The starting design was a 67-residue minibinder directed at a DUF1667 domain-containing protein from Desulfobacterales. All structures and outcomes described here were computed; no affinity was measured.

Target sequence: MEKPAEKKTKRKKEPKPLNRDKAKRYTCIVCPACCDLETDGVEVNGARCPKGEAFAKQEMIAPLRVITTTVRCETSKGVRMLPVKTACPVPLALIPEVMKQVKALRLSEIPAIGTPLKTGSSSESVEWVVTGELD

Starting binder sequence: GVYFENGPPPPGEPLPPGRHIFIMEVDTREEIEASIRLLERWLRRVRSPYYRRNYRMAIRMLRRMLQ

Here is the predicted structure of the unmutated complex.
Amino acid sequence: MEKPAEKKTKRKKEPKPLNRDKAKRYTCIVCPACCDLETDGVEVNGARCPKGEAFAKQEMIAPLRVITTTVRCETSKGVRMLPVKTACPVPLALIPEVMKQVKALRLSEIPAIGTPLKTGSSSESVEWVVTGELD
Amino acid sequence: GVYFENGPPPPGEPLPPGRHIFIMEVDTREEIEASIRLLERWLRRVRSPYYRRNYRMAIRMLRRMLQ
Repeated sequence: MEKPAEKKTKRKKEPKPLNRDKAKRYTCIVCPACCDLETDGVEVNGARCPKGEAFAKQEMIAPLRVITTTVRCETSKGVRMLPVKTACPVPLALIPEVMKQVKALRLSEIPAIGTPLKTGSSSESVEWVVTGELD
Repeated sequence: GVYFENGPPPPGEPLPPGRHIFIMEVDTREEIEASIRLLERWLRRVRSPYYRRNYRMAIRMLRRMLQ
């Protein structure tokens, strides 16, 4: 629980030795503070909060992202862009392939907010959710 | 196209902070123009100065692509 008077802020200010063979640097994207983080997977330096520590460790294991994007929708009134997001976070390394697949979608109907859309093969599919109205 | 790591979310459900990227890849004039209209609508709804700055930057970049 995040009550005041905890010792977490003092402990997090102390830099810890890192395994130099594994150490990697990340910019935290959890909040606008944009902390400069360094981790070897066990210890994290530079975080101002526990969310930054968790972010750095996850980035080293397998960075995951929810992708928000737009999909071309060809309506009777012309081309519209439909906002969508991935239903679950996807590995960062797969984003170029995931973007190629979603860019190939051509919608001719206007799906409602919350409508699932699927890309990829049956064994490696990505599920998307419509997040907004057309323009 | 326009790319933001931890960029502006579309209006609607809040996304978890720090775990999303916004990618807007557009190819044709029609797609660019539709995207600008969408971003301008989102700009009217979002209150965060951080996200408003990102939306304005995205609109500016898209307008340059029309030139």

The binder's second strand lay alongside a target strand, with Arg19, Ile21 and Ile23 making backbone hydrogen bonds to the target's Val66 and Thr68. Its first helix covered the target's Met81 and Pro83 and formed salt bridges from Glu31 to target Arg72 and from Arg37 to target Asp135. A long N-terminal loop reached the target's Ile29, Arg65 and Lys85.

## Variant 1: position 24

With tyrosine in place of the binder's Met24, predicted affinity fell. The methionine had only grazed the target's Thr69 and Thr70, whereas the ring rested against Thr70. The closer contact did not explain the loss, and the starting design remained the running best.

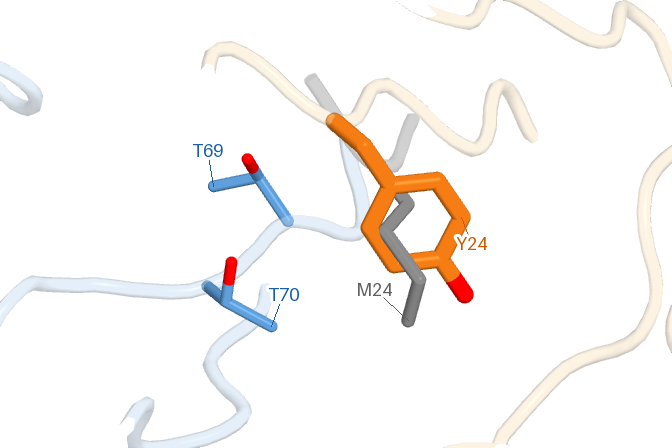
Tyrosine in place of Met24 near target Thr69 and Thr70, with the old side chain gray, the new one orange and target residues blue. Only one of the repeated predictions is pictured each time, with dashes for its possible hydrogen bonds; the text goes by what most predictions agree on, which may be fewer bonds.

## Variant 2: positions 25 and 38

Aspartate in place of Glu25, with isoleucine in place of Leu38, was predicted to be harmless. Asp25 gave up contact with target Met99 but formed a salt bridge with target Lys103. In the first helix, Ile38 kept the leucine's contacts with target Pro83 and Asp135 and added Met81. These exchanges brought no net benefit, and neither mutation was kept.

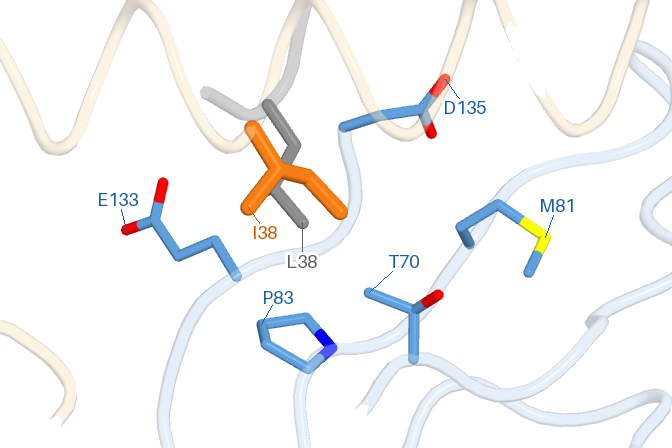
Isoleucine in place of Leu38, with target Met81, Pro83 and Asp135.

## Variant 3: positions 23 and 31

Leucine in place of Ile23, with lysine in place of Glu31, produced a large predicted loss. No reliable binding arrangement emerged. Ile23 had joined the strand pairing and touched target Met99, while Glu31 had paired with target Arg72. Leucine favors strands less than isoleucine does, and lysine could repel the arginine, so either mutation might have been responsible.

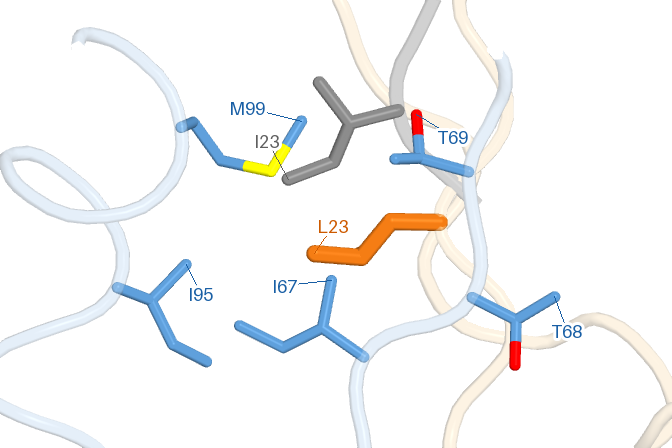
Leucine in place of Ile23, with target Ile67, Thr68, Thr69, Ile95 and Met99.

## Variant 4: position 21

Threonine in place of Ile21 was expected to reduce affinity. The backbone hydrogen bonds to target Val66 and Thr68 survived, but packing against target Arg65 disappeared. The smaller, more polar side chain probably filled this site less well, even with the strands still paired.

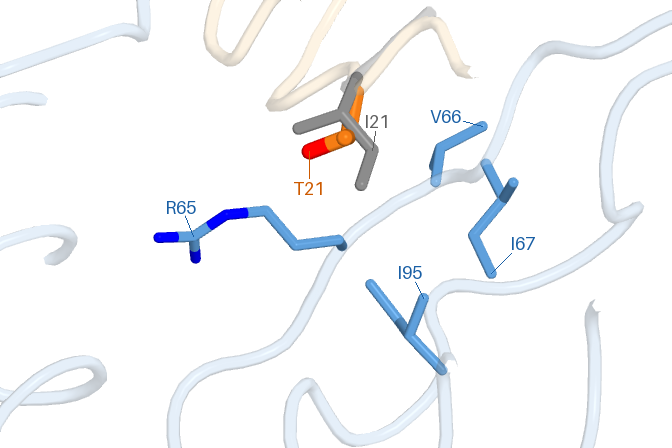
Threonine in place of Ile21, with target Arg65, Val66, Ile67 and Ile95.

## Variant 5: positions 22 and 23

With valine in place of Phe22 and tyrosine in place of Ile23, predicted affinity fell sharply. The binder could no longer be placed with confidence. Phe22 had lain against target Thr68, and Ile23 against target Met99. Shrinking one side chain or enlarging the other may have upset the strand's fit, but their effects could not be separated.

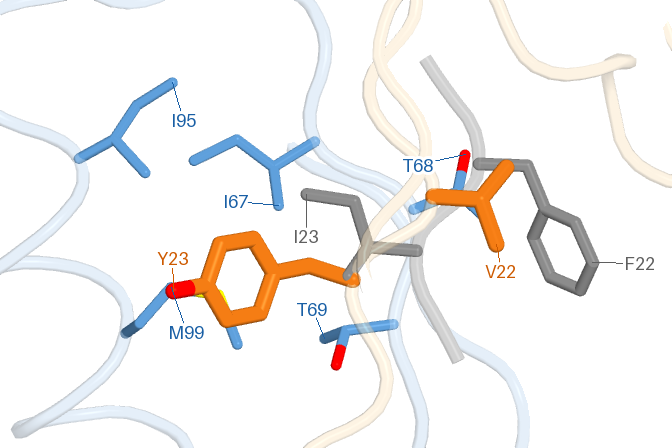
Valine in place of Phe22 and tyrosine in place of Ile23, with target Thr68, Ile95 and Met99.

## Variant 6: position 19

Proline in place of Arg19 was predicted to be helpful. At this loop position just before the strand, arginine had supplied only a backbone hydrogen bond to target Val66. Proline kept that bond and nestled against the target's Ile29, Val30, Phe55 and Arg65. Its rigid, uncharged ring plausibly suited a greasy patch bordered by a positive charge. This variant became the running best.

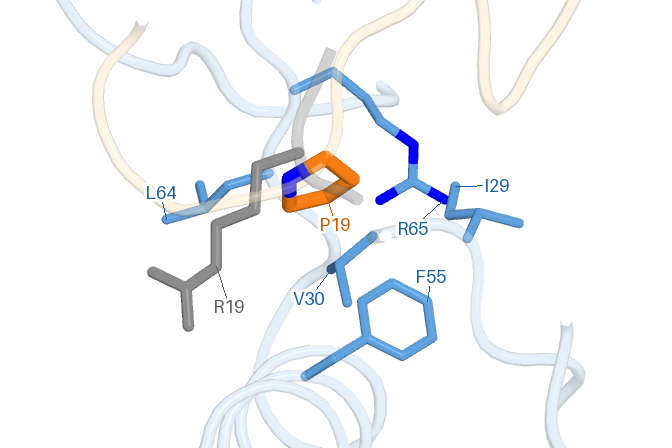
Proline in place of Arg19, with target Ile29, Val30, Phe55 and Arg65.

## Variant 7: position 8

Leucine in place of Pro8 left predicted affinity about the same. Both loop residues merely brushed target Thr68, so the larger side chain apparently found little to grip. The mutation was not kept.

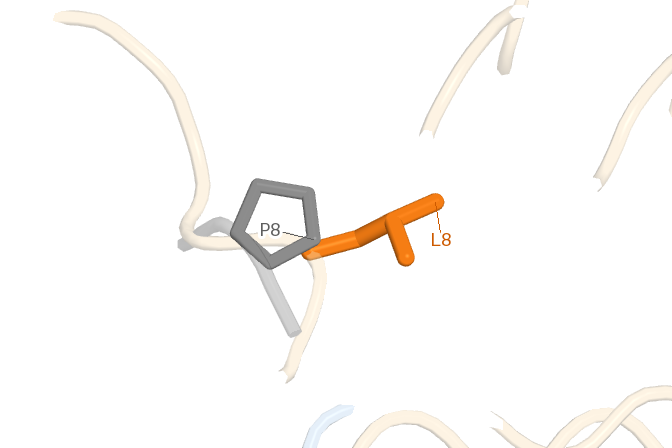
Leucine in place of Pro8, with no target residue near enough to be drawn.

## Variant 8: position 6

Histidine in place of Asn6 was predicted to be harmless. Like asparagine, it leaned on target Ile29, suggesting that either polar side chain could serve in this loop. The running best retained Asn6.

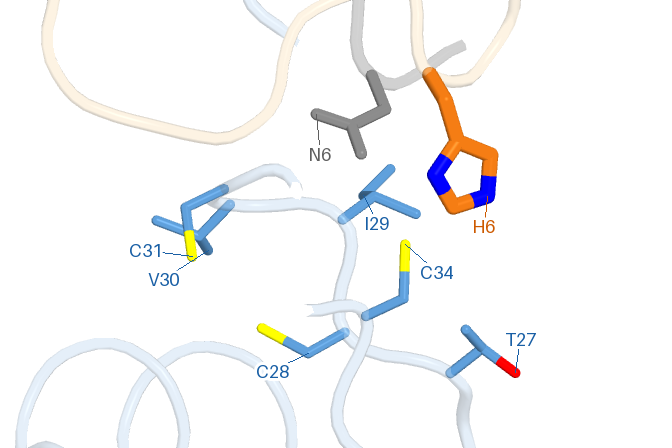
Histidine in place of Asn6, with target Ile29, Val30 and Cys31.

## Variant 9: position 27

Glutamate in place of Asp27 gave neither a predicted gain nor a loss. The longer side chain lost the salt bridge to target Lys103, while the binder's Glu25 gained a backbone hydrogen bond with that lysine. The bridge seemed dispensable or replaceable, but Asp27 stayed.

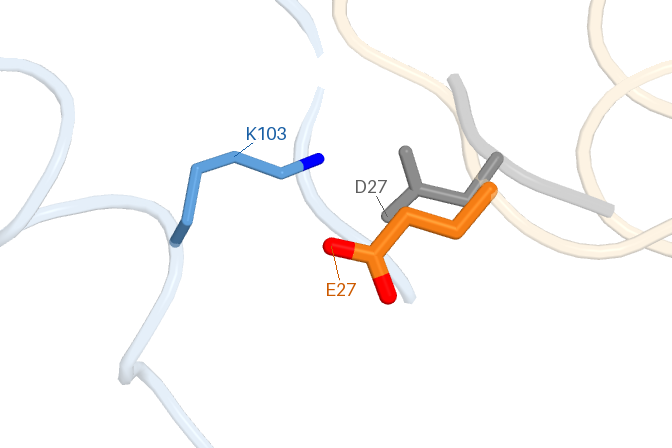
Glutamate in place of Asp27, with target Lys103.

## Variant 10: position 14

With serine in place of Pro14, predicted affinity held steady. The proline had made no lasting target contact, and serine only skimmed target Lys85. This peripheral loop position appeared tolerant, and the mutation was left behind.

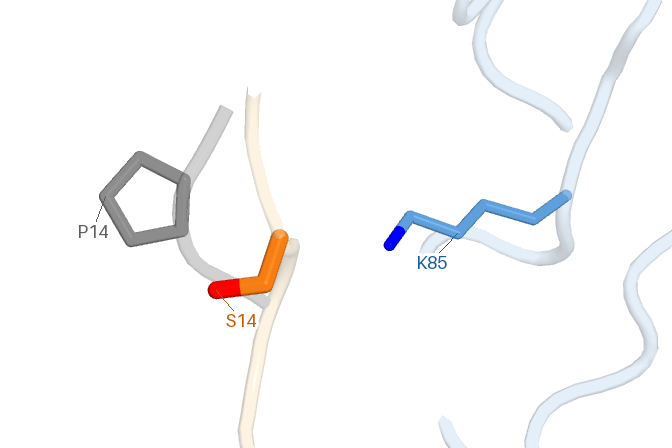
Serine in place of Pro14, with target Lys85.

## Variant 11: position 34

Glutamate in place of Ala34 was predicted to be neutral. Alanine, in the first helix, had touched target Arg80 and Met81; glutamate touched Val79 and Arg80 and formed a salt bridge with the latter. The cost of stripping water from the charges may have offset their attraction. Ala34 was retained.

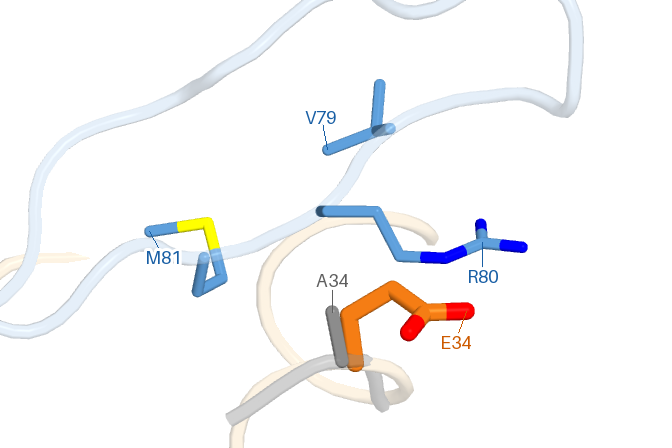
Glutamate in place of Ala34, with target Val79, Arg80 and Met81.

## Variant 12: positions 18 and 57

With asparagine in place of Gly18 and isoleucine in place of Met57, predicted affinity rose. Glycine had scarcely reached target Val30, whereas Asn18 rested on target Pro89. Nearby, the binder's Asn6 gained a hydrogen bond to the backbone of target Cys31, and its Leu15 gained a backbone hydrogen bond to target Lys51.

Position 57, in the second helix, had no steady target contact before or after. A better seated loop or a change within the binder could have contributed, so neither mutation could be credited alone. Both entered the new running best alongside Pro19.

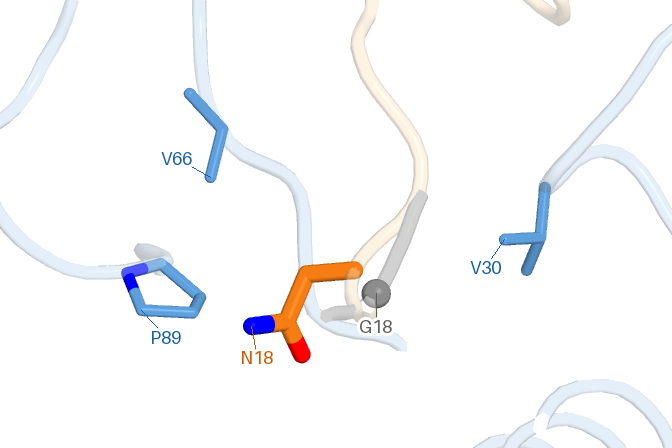
Asparagine in place of Gly18, with target Val30, Val66 and Pro89.

## Variant 13: position 46

Serine in place of Val46 was predicted to be harmful. Neither residue made steady contact with the target, yet the binder's N-terminal loop lost its hold on target Lys51, Lys85 and Thr131. Valine may have supported the binder's own fold, making the effect indirect.

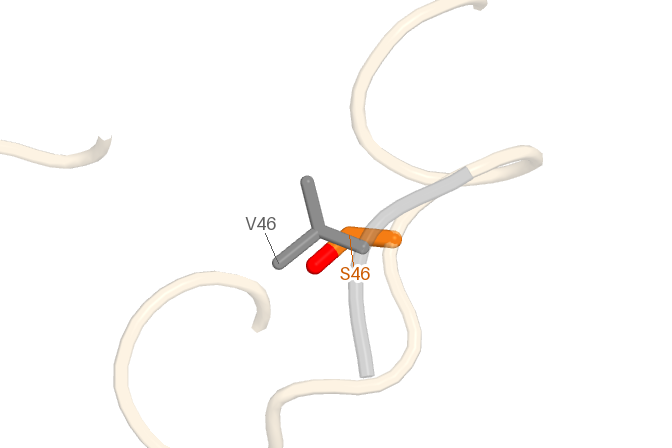
Serine in place of Val46, with no target residue within drawing range.

## Variant 14: position 51

With leucine in place of the binder's Tyr51, predicted affinity was far lower. The tyrosine had extended from the second helix onto target Pro32, a contact leucine failed to maintain. The hydrogen bonds from the binder's Asn6 and Leu15 also vanished. Aromatic rings stack well against proline, and this pairing may have steadied the surrounding interface.

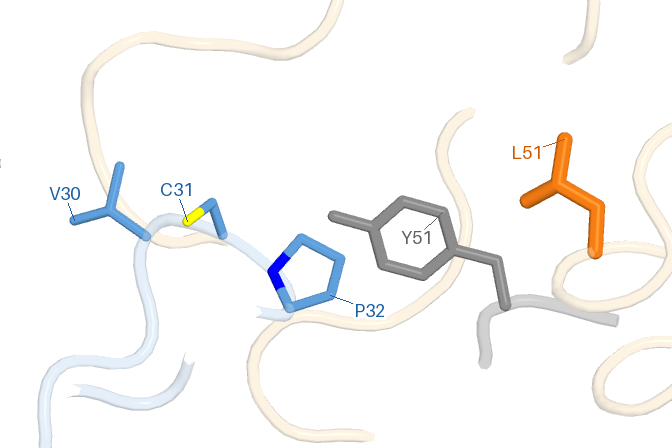
Leucine in place of Tyr51, with target Val30, Cys31 and Pro32.

## Variant 15: position 15

Proline in place of Leu15 brought a predicted loss. Leucine had touched target Cys31 and made a backbone hydrogen bond to target Lys51; proline did neither. Its short ring and restricted backbone probably kept the loop from reaching these partners.

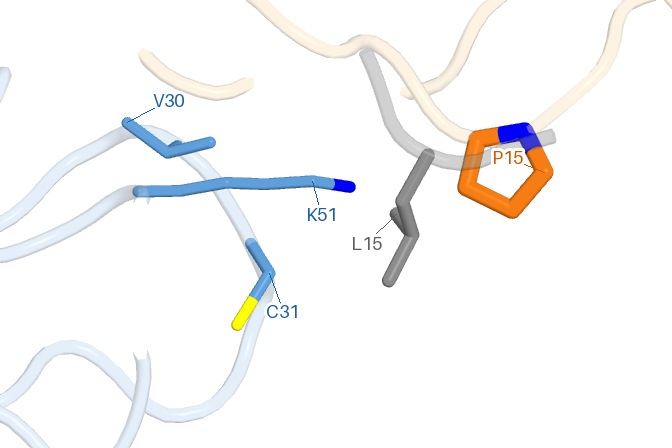
Proline in place of Leu15, with target Val30, Cys31 and Lys51.

## Variant 16: position 6

Tyrosine in place of Asn6 lowered predicted affinity. The ring lay against target Ile29 and Cys31, but the hydrogen bond to the Cys31 backbone was lost, as was the bond from the binder's Leu15 to target Lys51. Since histidine had been tolerated in an earlier background, tyrosine may have been too bulky for this loop arrangement.

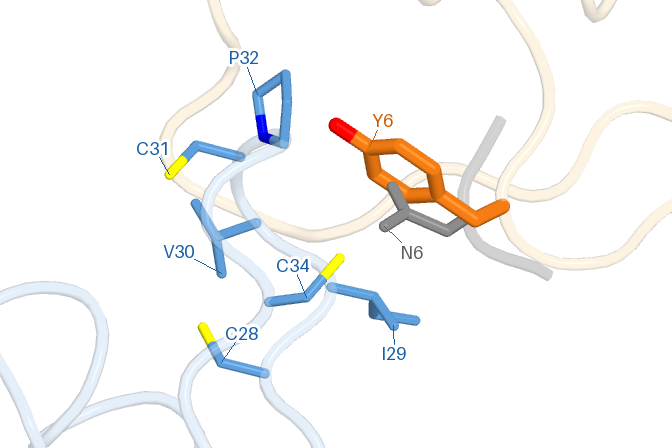
Tyrosine in place of Asn6, with target Ile29, Cys31 and Pro32.

## Variant 17: position 19

Lysine in place of Pro19 was expected to reduce affinity greatly. It preserved the backbone bond to target Val66 but lost target Phe55 and brought a positive charge close to target Arg65. The binder's Leu15 also let go of the target. Repulsion and a more flexible loop were both plausible causes.

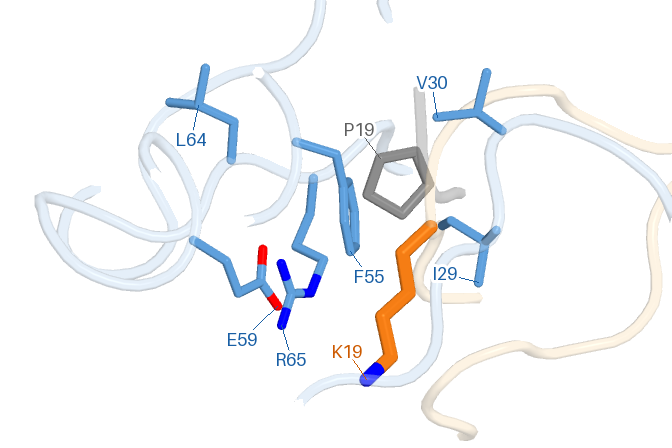
Lysine in place of Pro19, with target Ile29, Phe55 and Arg65.

## Variant 18: positions 25 and 46

Aspartate in place of Glu25, with serine in place of Val46, was predicted to be harmful. Glu25 had only lightly touched target Met99 and Lys103, while Asp25 again formed a salt bridge with the lysine. Position 46 remained without steady target contact. Because Ser46 alone had caused a predicted loss, it was the likelier cause, and the bridge did not make up for it.

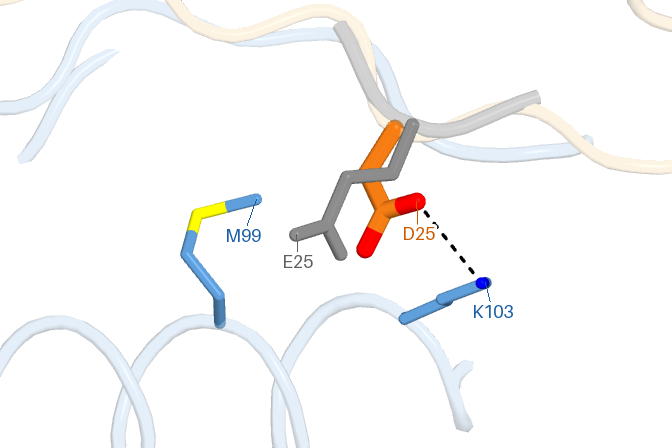
Aspartate in place of Glu25, with target Met99 and Lys103.

## Variant 19: positions 17 and 19

With aspartate in place of Pro17 and arginine in place of Pro19, predicted affinity fell steeply. Asp17 kept a faint contact with target Val30 but lost one with target Lys51. Arg19 touched the target's Ile29, Val30, Phe55 and Arg65, so lost packing at that position was no explanation. Removing both prolines may have loosened the loop, whose Asn6 and Leu15 lost interactions with target Cys31. The result agreed with the earlier preference for Pro19, although Asp17 may have contributed.

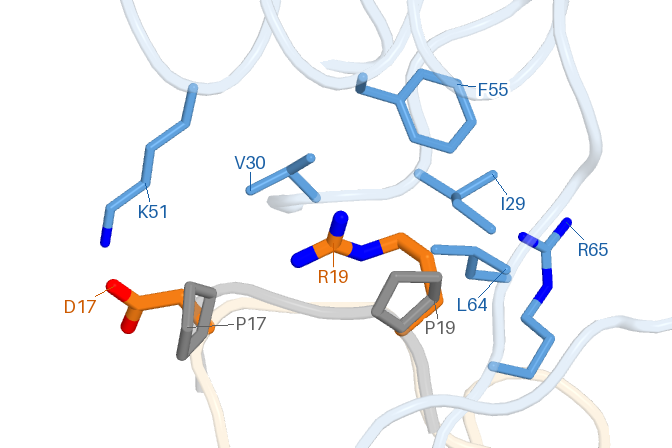
Aspartate in place of Pro17 and arginine in place of Pro19, with target Val30, Lys51, Phe55 and Arg65.

## The resulting design

Variant 12 was the best overall, carrying asparagine in place of Gly18, proline in place of Arg19 and isoleucine in place of Met57. Its predicted affinity was far higher than the starting design's, and its interface was modelled with confidence.

Final binder sequence: GVYFENGPPPPGEPLPPNPHIFIMEVDTREEIEASIRLLERWLRRVRSPYYRRNYRIAIRMLRRMLQ

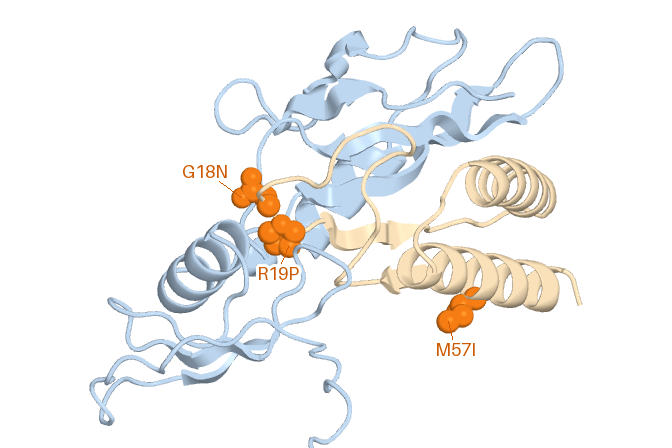
The final complex, with the target pale blue, the binder pale orange and side chains that differ from the start as orange spheres.

## What the predictions favored

The predictions favored a binder strand paired with target Val66 and Thr68, with hydrophobic Ile21 against target Arg65, Ile67 and Ile95, and Ile23 against target Met99. Just before the strand, they preferred a rigid, uncharged proline at binder position 19, beside target Ile29 and Phe55. Around target Cys31 and Pro32, they favored the binder's aromatic Tyr51, hydrophobic Leu15 and a modestly sized polar residue at position 6. Asn18 and Ile57 were supported only as a pair, and Val46 appeared to matter from outside the interface.

Mutations to avoid, on these predictions, included a positive charge at binder position 19, threonine at 21, tyrosine at 6 or 24, proline at 15, serine at 46 and leucine at 51. Both double mutations involving Ile23 fared very poorly, and one also reversed the charge of Glu31, so that isoleucine and the bridge to target Arg72 were best preserved. New salt bridges to target Arg80 or Lys103 brought no predicted gain.